The target is a bacterial GYD family protein. Its binding site is a mostly helical surface where nonpolar side chains lie among charged and polar ones.

Target sequence: MPTYIGLMKLTHQGSKDIMNAPARIEDAVKLYQKMGGKVIGVYMVMGEYDYITIGECPSDEVQSAFALALSSQGNVKTTTLKAFTAKEIPAILKLLPKS

Starting minibinder, 66 residues: SESTEDFNIAGKRLRVIIRRDKSNKERPFDVWMSDDKDPEPVPVGPMSRKQLDALLDILKAIDENQ

Predicted starting complex, target first:
């Protein structure tokens, strides 16, 4: 399955309700799994973002549906990266034009 | 009342469960999801009509393209 990285910032609403964040994260993990995803990791981070997530998901469309469902709650603003693992890099490099 | 819509997503039967919340005028649809492998519903959250329609449209498109 393709790999996706989620970059998340708490909204004002999410920050005011921060004590419920552990329950929201648990529910989000279960929702991702119901949609066919596999959670690799969930991290609260310091800096510009508040959470970084790593998961595998069947398609861009399923990942987009999850991001829509999650963002509709109003607690986080999401940015999604489609990621390639280190093992996938050689196949990508083979597509480069030869010189 | 409660309504449901089912979709075939990633080899699973995903059920969207929609309940009306009369007390939430801005986001009156309380949305949950379950699946046939683990039927315990998980909350998605309150949604407006526009948010719910967008979610159902993308799930329908995924189902139709499998």
């Amino acid at each position: 399955m393709p790999t996706y990285i989620g970059l998340m910032k708490l909204t004002h609403q999410g920050s005011k309700d921060i004590m419920n964040a552990p329950a929201r994260i648990e529910d989000a993990v279960k929702l991702y799994q119901k949609m066919g995803g596999k959670v690799i990791g969930v991290y609260m981070v310091m800096g510009e973002y508040d959470y970084i997530t790593i998961g595998e998901c069947p398609s861009d469309e399923v990942q987009s549906a999850f991001a829509l469902a999650l963002s509709s709650q109003g607690n986080v603003k999401t940015t999604t990266l489609k990621a390639f693992t280190a093992k996938e890099i050689p196949a990508i490099l083979k597509l480069l034009p030869k010189s | 009342s409660e309504s449901t819509e089912d979709f075939n997503i990633a080899g699973k039967r995903l059920r969207v469960i929609i309940r009306r919340d009369k007390s939430n005028k801005e986001r009156p649809f309380d949305v949950w999801m379950s699946d046939d492998k683990d039927p315990e519903p998980v909350p998605v959250g309150p949604m407006s009509r526009k948010q719910l329609d967008a979610l159902l449209d993308i799930l329908k498109a995924i189902d139709e393209n499998q």

Effects on binding are estimated from computed structures, and neither has been tested experimentally. Each step makes substitutions in the working design, the best binder so far, and is compared with it.

## Step 1

Is the p.Asp35Val/p.Met47Trp variant expected to bind the target worse?

Prediction: Yes, far worse. Binder strand residue Asp35 forms a salt bridge with target Lys34, and loop residue Met47 rests on target Ser72. With the charge removed and a bulky ring added, the binder cannot be placed reliably, and neither substitution can be singled out.

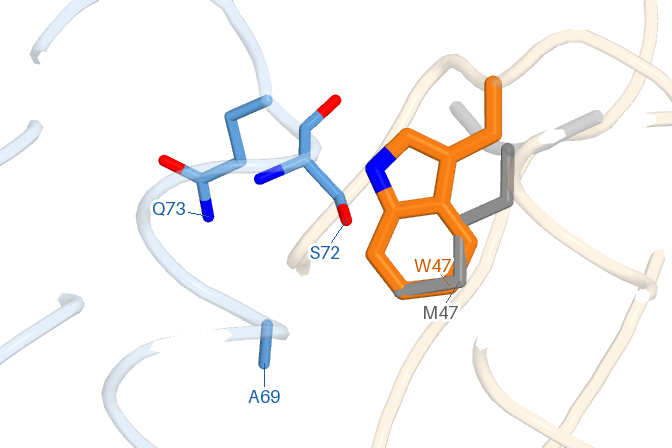
Binder p.Met47Trp (old side chain gray, new orange) with target Ala69, Ser72 and Gln73 (blue). Each close-up shows one of several predicted models, with close polar atoms joined by dashes; the text goes by what most predictions agree on, which may be fewer bonds.

## Step 2

Does p.Val44Phe make a better or a worse predicted binder?

Prediction: A much worse binder. Val44, in a binder loop, sits against target Leu31 and Ala69, and its backbone hydrogen-bonds to target Gln73. The variant has no dependable pose, so the larger ring may be hard to accommodate in this sequence.

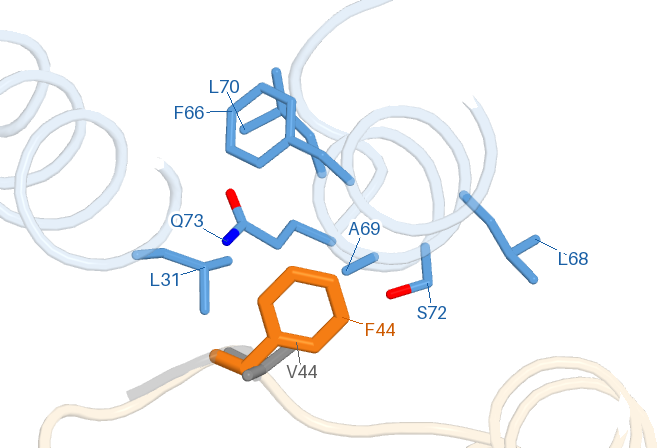
Binder p.Val44Phe, overlaid on the earlier pose, near target Leu31, Ala69, Leu70 and Gln73.

## Step 3

Up, down or flat: where does p.Asp35Val/p.Val44Phe send computed binding?

Prediction: Up, and both substitutions are carried forward. Binder Val35 gives up the salt bridge but still touches target Lys34. Binder Phe44 retains valine's contacts and also packs against target Gln73. The pose shifts, with binder Arg27 trading its hydrogen bond to target Ser72 for contact with target Gln13.

Only Val35 distinguishes this variant from step 2. Releasing the salt bridge may let the binder settle where the ring fits.

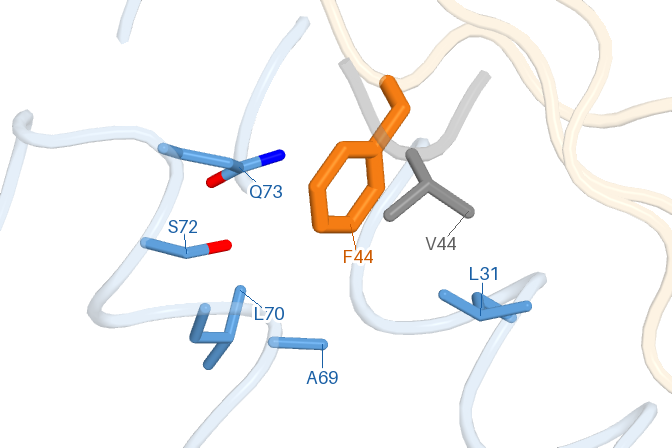
Binder p.Val44Phe with target Leu31, Ala69 and Gln73.

## Step 4

Going by modeled binding, would you keep p.Met47Trp/p.Gln51Asn or drop it?

Prediction: Drop it; binding suffers badly. Binder Trp47 extends methionine's contact with target Ser72 to Gln73. In the binder helix, the shorter Asn51 still hydrogen-bonds to the backbone of target Gln73 but loses the bond to target Gln13. That loss may matter, as may tryptophan's bulk, which this variant shares with step 1.

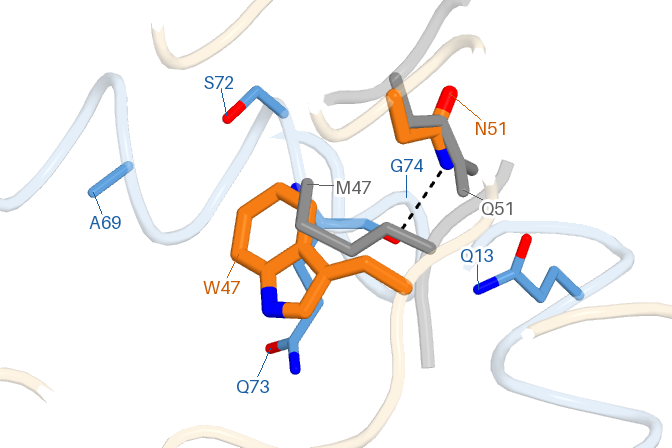
Binder p.Met47Trp/p.Gln51Asn with target Gln13, Ser72 and Gln73.

## Step 5

After p.Ala10Gly, is the binder predicted to be worse than the working design?

Prediction: No, it binds better, and Gly10 stays. Binder loop residue Ala10 only grazes target Ser59 and Val62, and glycine only grazes the latter. The new contacts are next door, where binder Ile9 meets target Val62 and Ala65. A smaller, more flexible loop residue plausibly lets this nonpolar neighbor approach.

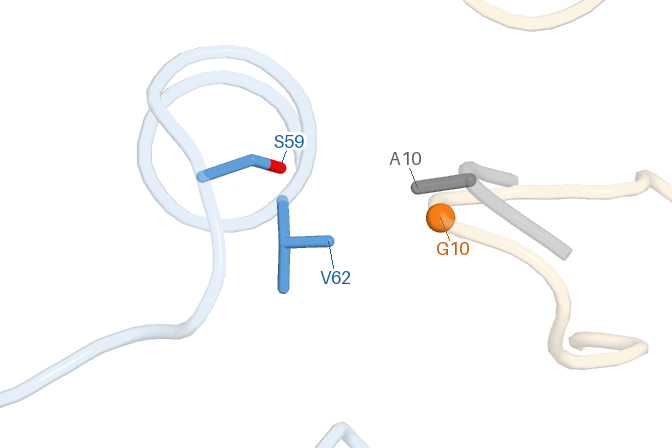
Binder p.Ala10Gly with target Ser59 and Val62.

## Step 6

Is p.Ile9Thr/p.Met33Ala expected to hold the target more firmly than the working design?

Prediction: No, much less firmly. Binder strand residue Ile9 covers target Val62 and Ala65, while binder Met33, on another strand, meets target Leu31. Both substitutions remove nonpolar surface, a likely reason that no convincing complex emerges.

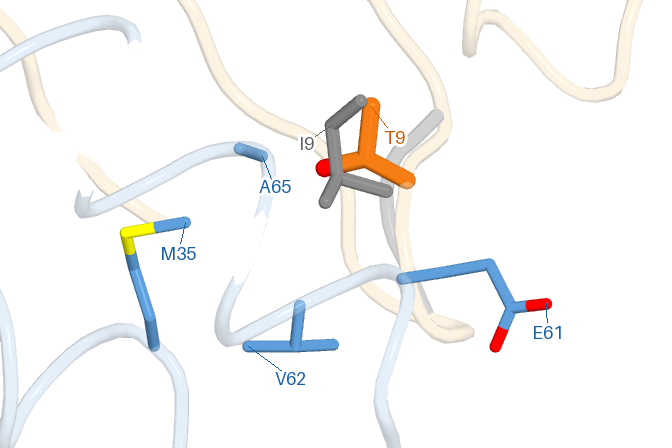
Binder p.Ile9Thr, overlaid on the earlier pose, near target Val62 and Ala65.

## Step 7

Will the p.Lys12Glu/p.Leu59Arg variant bind worse in the model?

Prediction: Yes, far worse. Binder strand residue Lys12 lies against target Met35, and binder helix residue Leu59 brushes target Ala65. The variant's placement is uncertain. Reversing one charge and introducing another beside these nonpolar residues could each be costly.

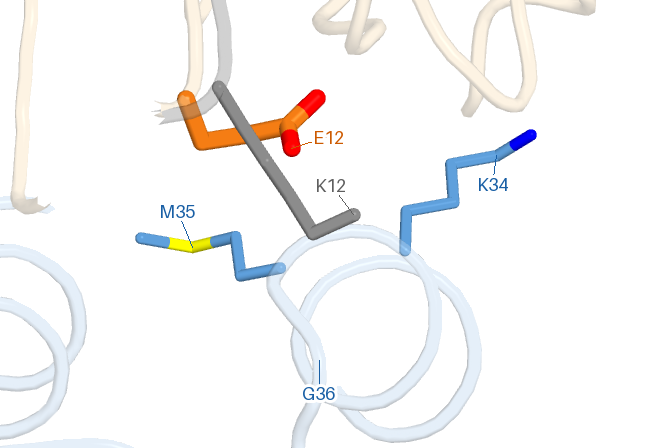
Binder p.Lys12Glu with target Lys34, Met35 and Gly36.

## Step 8

Would you expect p.Asp38Ala/p.Pro43Leu to give a better or a worse binder?

Prediction: A far worse binder. Both positions lie in binder loop segments, where Asp38 forms a salt bridge with target Lys34 and Pro43 touches target Asp27. No reliable pose remains, perhaps because alanine cannot pair with the charge or because leucine lacks proline's rigidity.

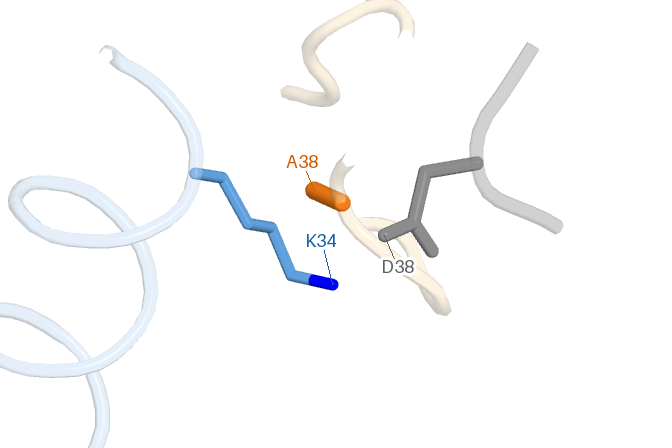
Binder p.Asp38Ala, overlaid on the earlier pose, beside target Lys34.

## Step 9

Is predicted binding up, down or flat with p.Lys12Leu/p.Phe44Val?

Prediction: Sharply down. Binder Leu12 keeps contact with target Met35 and adds target Val62. Binder Val44 retains its backbone hydrogen bond but loses the ring's packing against target Leu31, Ala69 and Gln73, and binder Gln51 loses its hydrogen bonds to the target. The added nonpolar contact apparently cannot compensate.

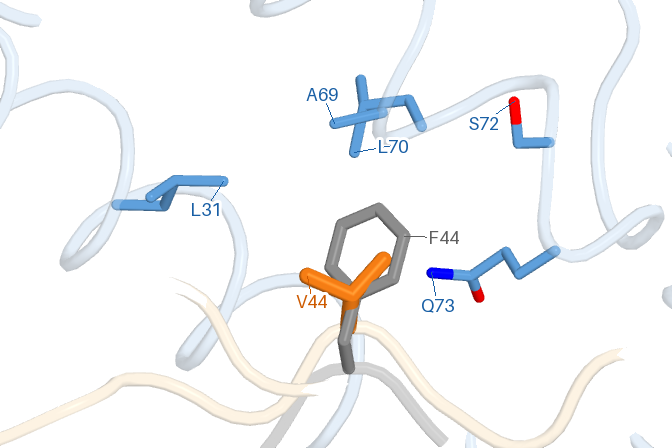
Binder p.Phe44Val with target Leu31, Ala69 and Gln73.

## Step 10

On computed binding, should p.Val35Asn/p.Phe44Val be kept or dropped?

Prediction: Drop it; binding falls steeply. Binder Asn35 adds a hydrogen bond to the backbone of target Lys34, while binder Val44 touches target Leu31 and Ala69 but stops packing against Gln73. The pose shifts, restoring some starting contacts and separating binder Ile9 from target Ala65. The pair seems to undo the arrangement reached in step 3.

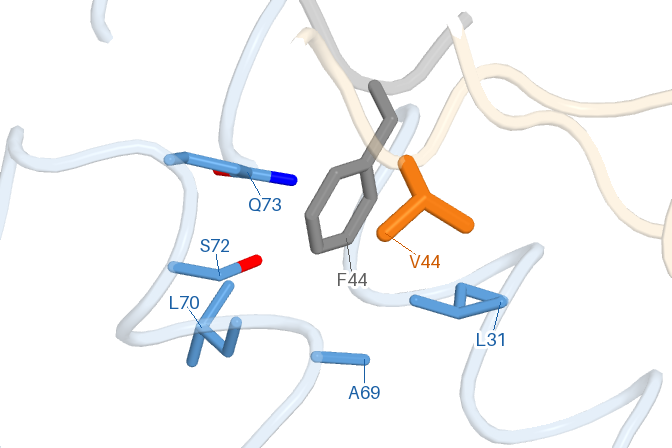
Binder p.Phe44Val with target Leu31, Ala69, Ser72 and Gln73.

## Step 11

Is p.Gly10Ser/p.Val42Leu modeled as a worse binder than the working design?

Prediction: Yes, it binds much worse. Binder loop residue Val42 nestles among target Asp27, Lys30, Leu31 and Lys34, whereas binder Gly10 hardly reaches target Val62. The variant yields no trustworthy pose. Leucine may overfill a snug space, or serine may restrict the loop around position 10.

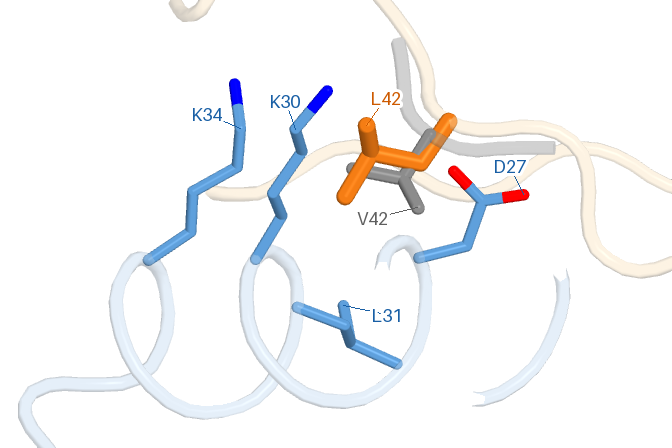
Binder p.Val42Leu with target Asp27, Lys30, Leu31 and Lys34.

## Step 12

Does p.Phe44Met/p.Gln51Leu leave the target more firmly bound in the model?

Prediction: No, far less firmly. Binder Met44 reaches the same target residues as phenylalanine. Binder Leu51, however, cannot make glutamine's hydrogen bonds to target Gln13 and Gln73, and only skims target Ser72 and Gly74. The cost could come from those missing bonds or from exchanging a rigid ring for a flexible chain.

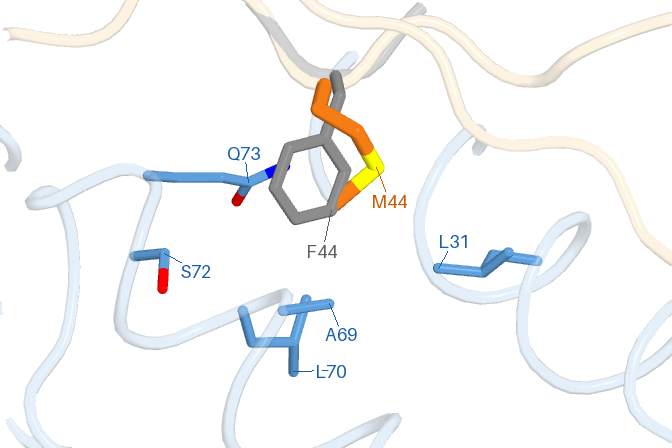
Binder p.Phe44Met with target Leu31, Ala69 and Gln73.

## Step 13

Is the p.Glu40Asp/p.Ile58Gly variant predicted to bind worse?

Prediction: No, better, and both substitutions join the working design. Binder loop position 40 stays at the fringe of target Lys34, while glycine at helix position 58 surrenders most of isoleucine's contact with target Leu68. These local changes do not explain the gain.

Elsewhere, binder Met33, Val35 and Phe44 newly reach target Ala69, Met35 and Ala28, respectively, although binder Gln51 loses its bond to target Gln73. Closer nonpolar packing may outweigh the losses.

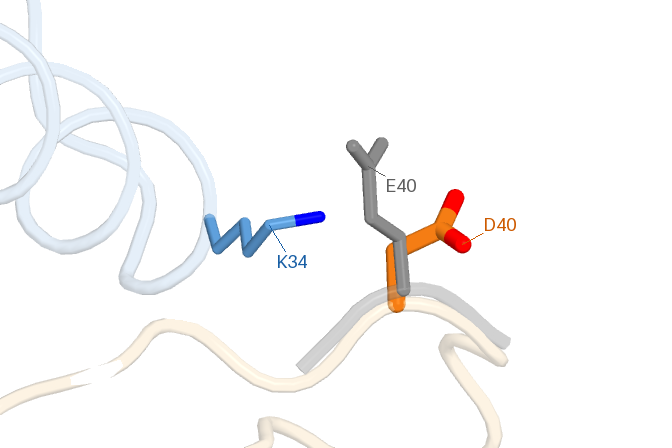
Binder p.Glu40Asp beside target Lys34.

## Step 14

Does p.Glu5Val/p.Lys50Glu produce a better or a worse modeled binder?

Prediction: Neither; it stays comparable, and the working design is unchanged. Binder strand position 5 and helix position 50 make no lasting target contact before or after, which may explain their tolerance. Binder Phe44 loses touch with target Ala28 at no evident cost.

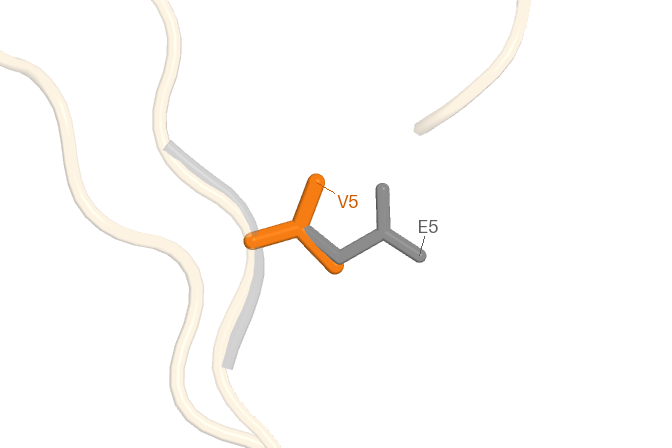
Binder p.Glu5Val, with no target residue near enough to draw.

## Step 15

Up, down or flat: how does p.Leu55Phe affect expected binding?

Prediction: Far down. Binder helix residue Leu55 rests on target Ala69 and Ser72, and phenylalanine also reaches target Leu68. Yet binder Met47, Leu59 and Ile62 lose contact with target Gln73, Leu68 and Glu61, respectively. The ring may act as a wedge that lifts its neighbors away.

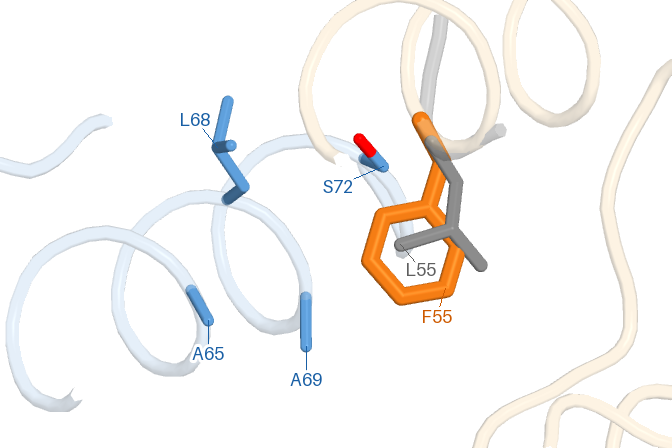
Binder p.Leu55Phe with target Ala65, Leu68, Ala69 and Ser72.

## Step 16

Judging by predicted binding, would you keep or drop p.Leu14Glu/p.Val35Gln?

Prediction: Drop it; binding suffers greatly. Binder strand residue Leu14 lightly touches target Leu31 and Met35, and binder Val35 sits against target Lys34 and Met35. The variant cannot be positioned with confidence, possibly because it brings charged and polar groups to a largely greasy patch.

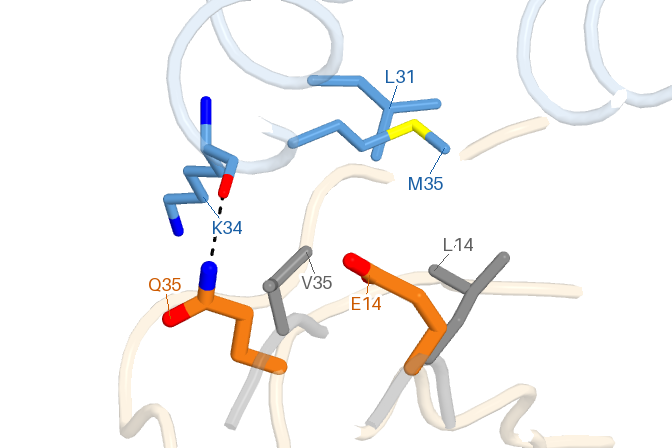
Binder p.Leu14Glu/p.Val35Gln with target Leu31, Lys34 and Met35.

## What the predictions favor

The best design comes from step 13 and is predicted to bind far better than the start, with a confidently modeled interface. It carries p.Ala10Gly/p.Asp35Val/p.Glu40Asp/p.Val44Phe/p.Ile58Gly.

Final sequence: SESTEDFNIGGKRLRVIIRRDKSNKERPFDVWMSVDKDPDPVPFGPMSRKQLDALLDGLKAIDENQ

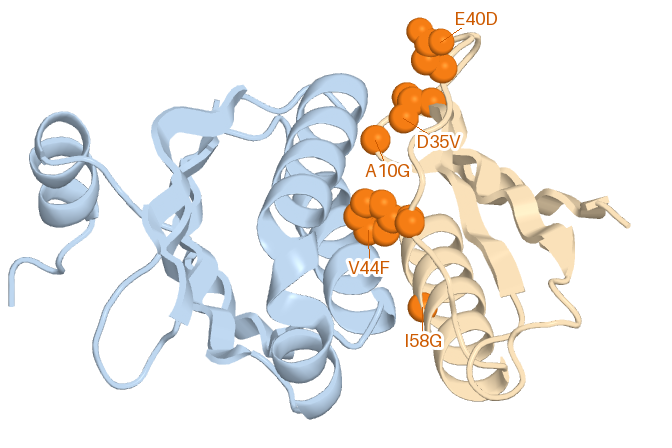
The final complex, with the target pale blue, the binder pale orange and side chains that differ from the start as orange spheres.

The predictions favor a nonpolar center over target Leu31, Met35 and Ala69. The binder supplies it through aromatic Phe44 paired with compact Val35, supported by Met33 and Val42. Binder Ile9, Leu55, Leu59 and Ile62 extend aliphatic packing along the target helix from Glu61 to Ser72. Glycine is favored at binder position 10, while Asp40 and Gly58 are supported only as a pair.

Polar partners appear useful at binder Asp38, facing target Lys34, and binder Gln51, facing target Gln13, though neither is changed alone.

The predictions argue against phenylalanine at binder position 55, and at 44 while Asp35 remains. Less certainly, because the evidence comes from paired substitutions, they disfavor extra bulk at binder positions 42 and 47, loss of the ring at 44 or the nonpolar side chain at 33, and polar or charged replacements at 9, 14, 35 and 59.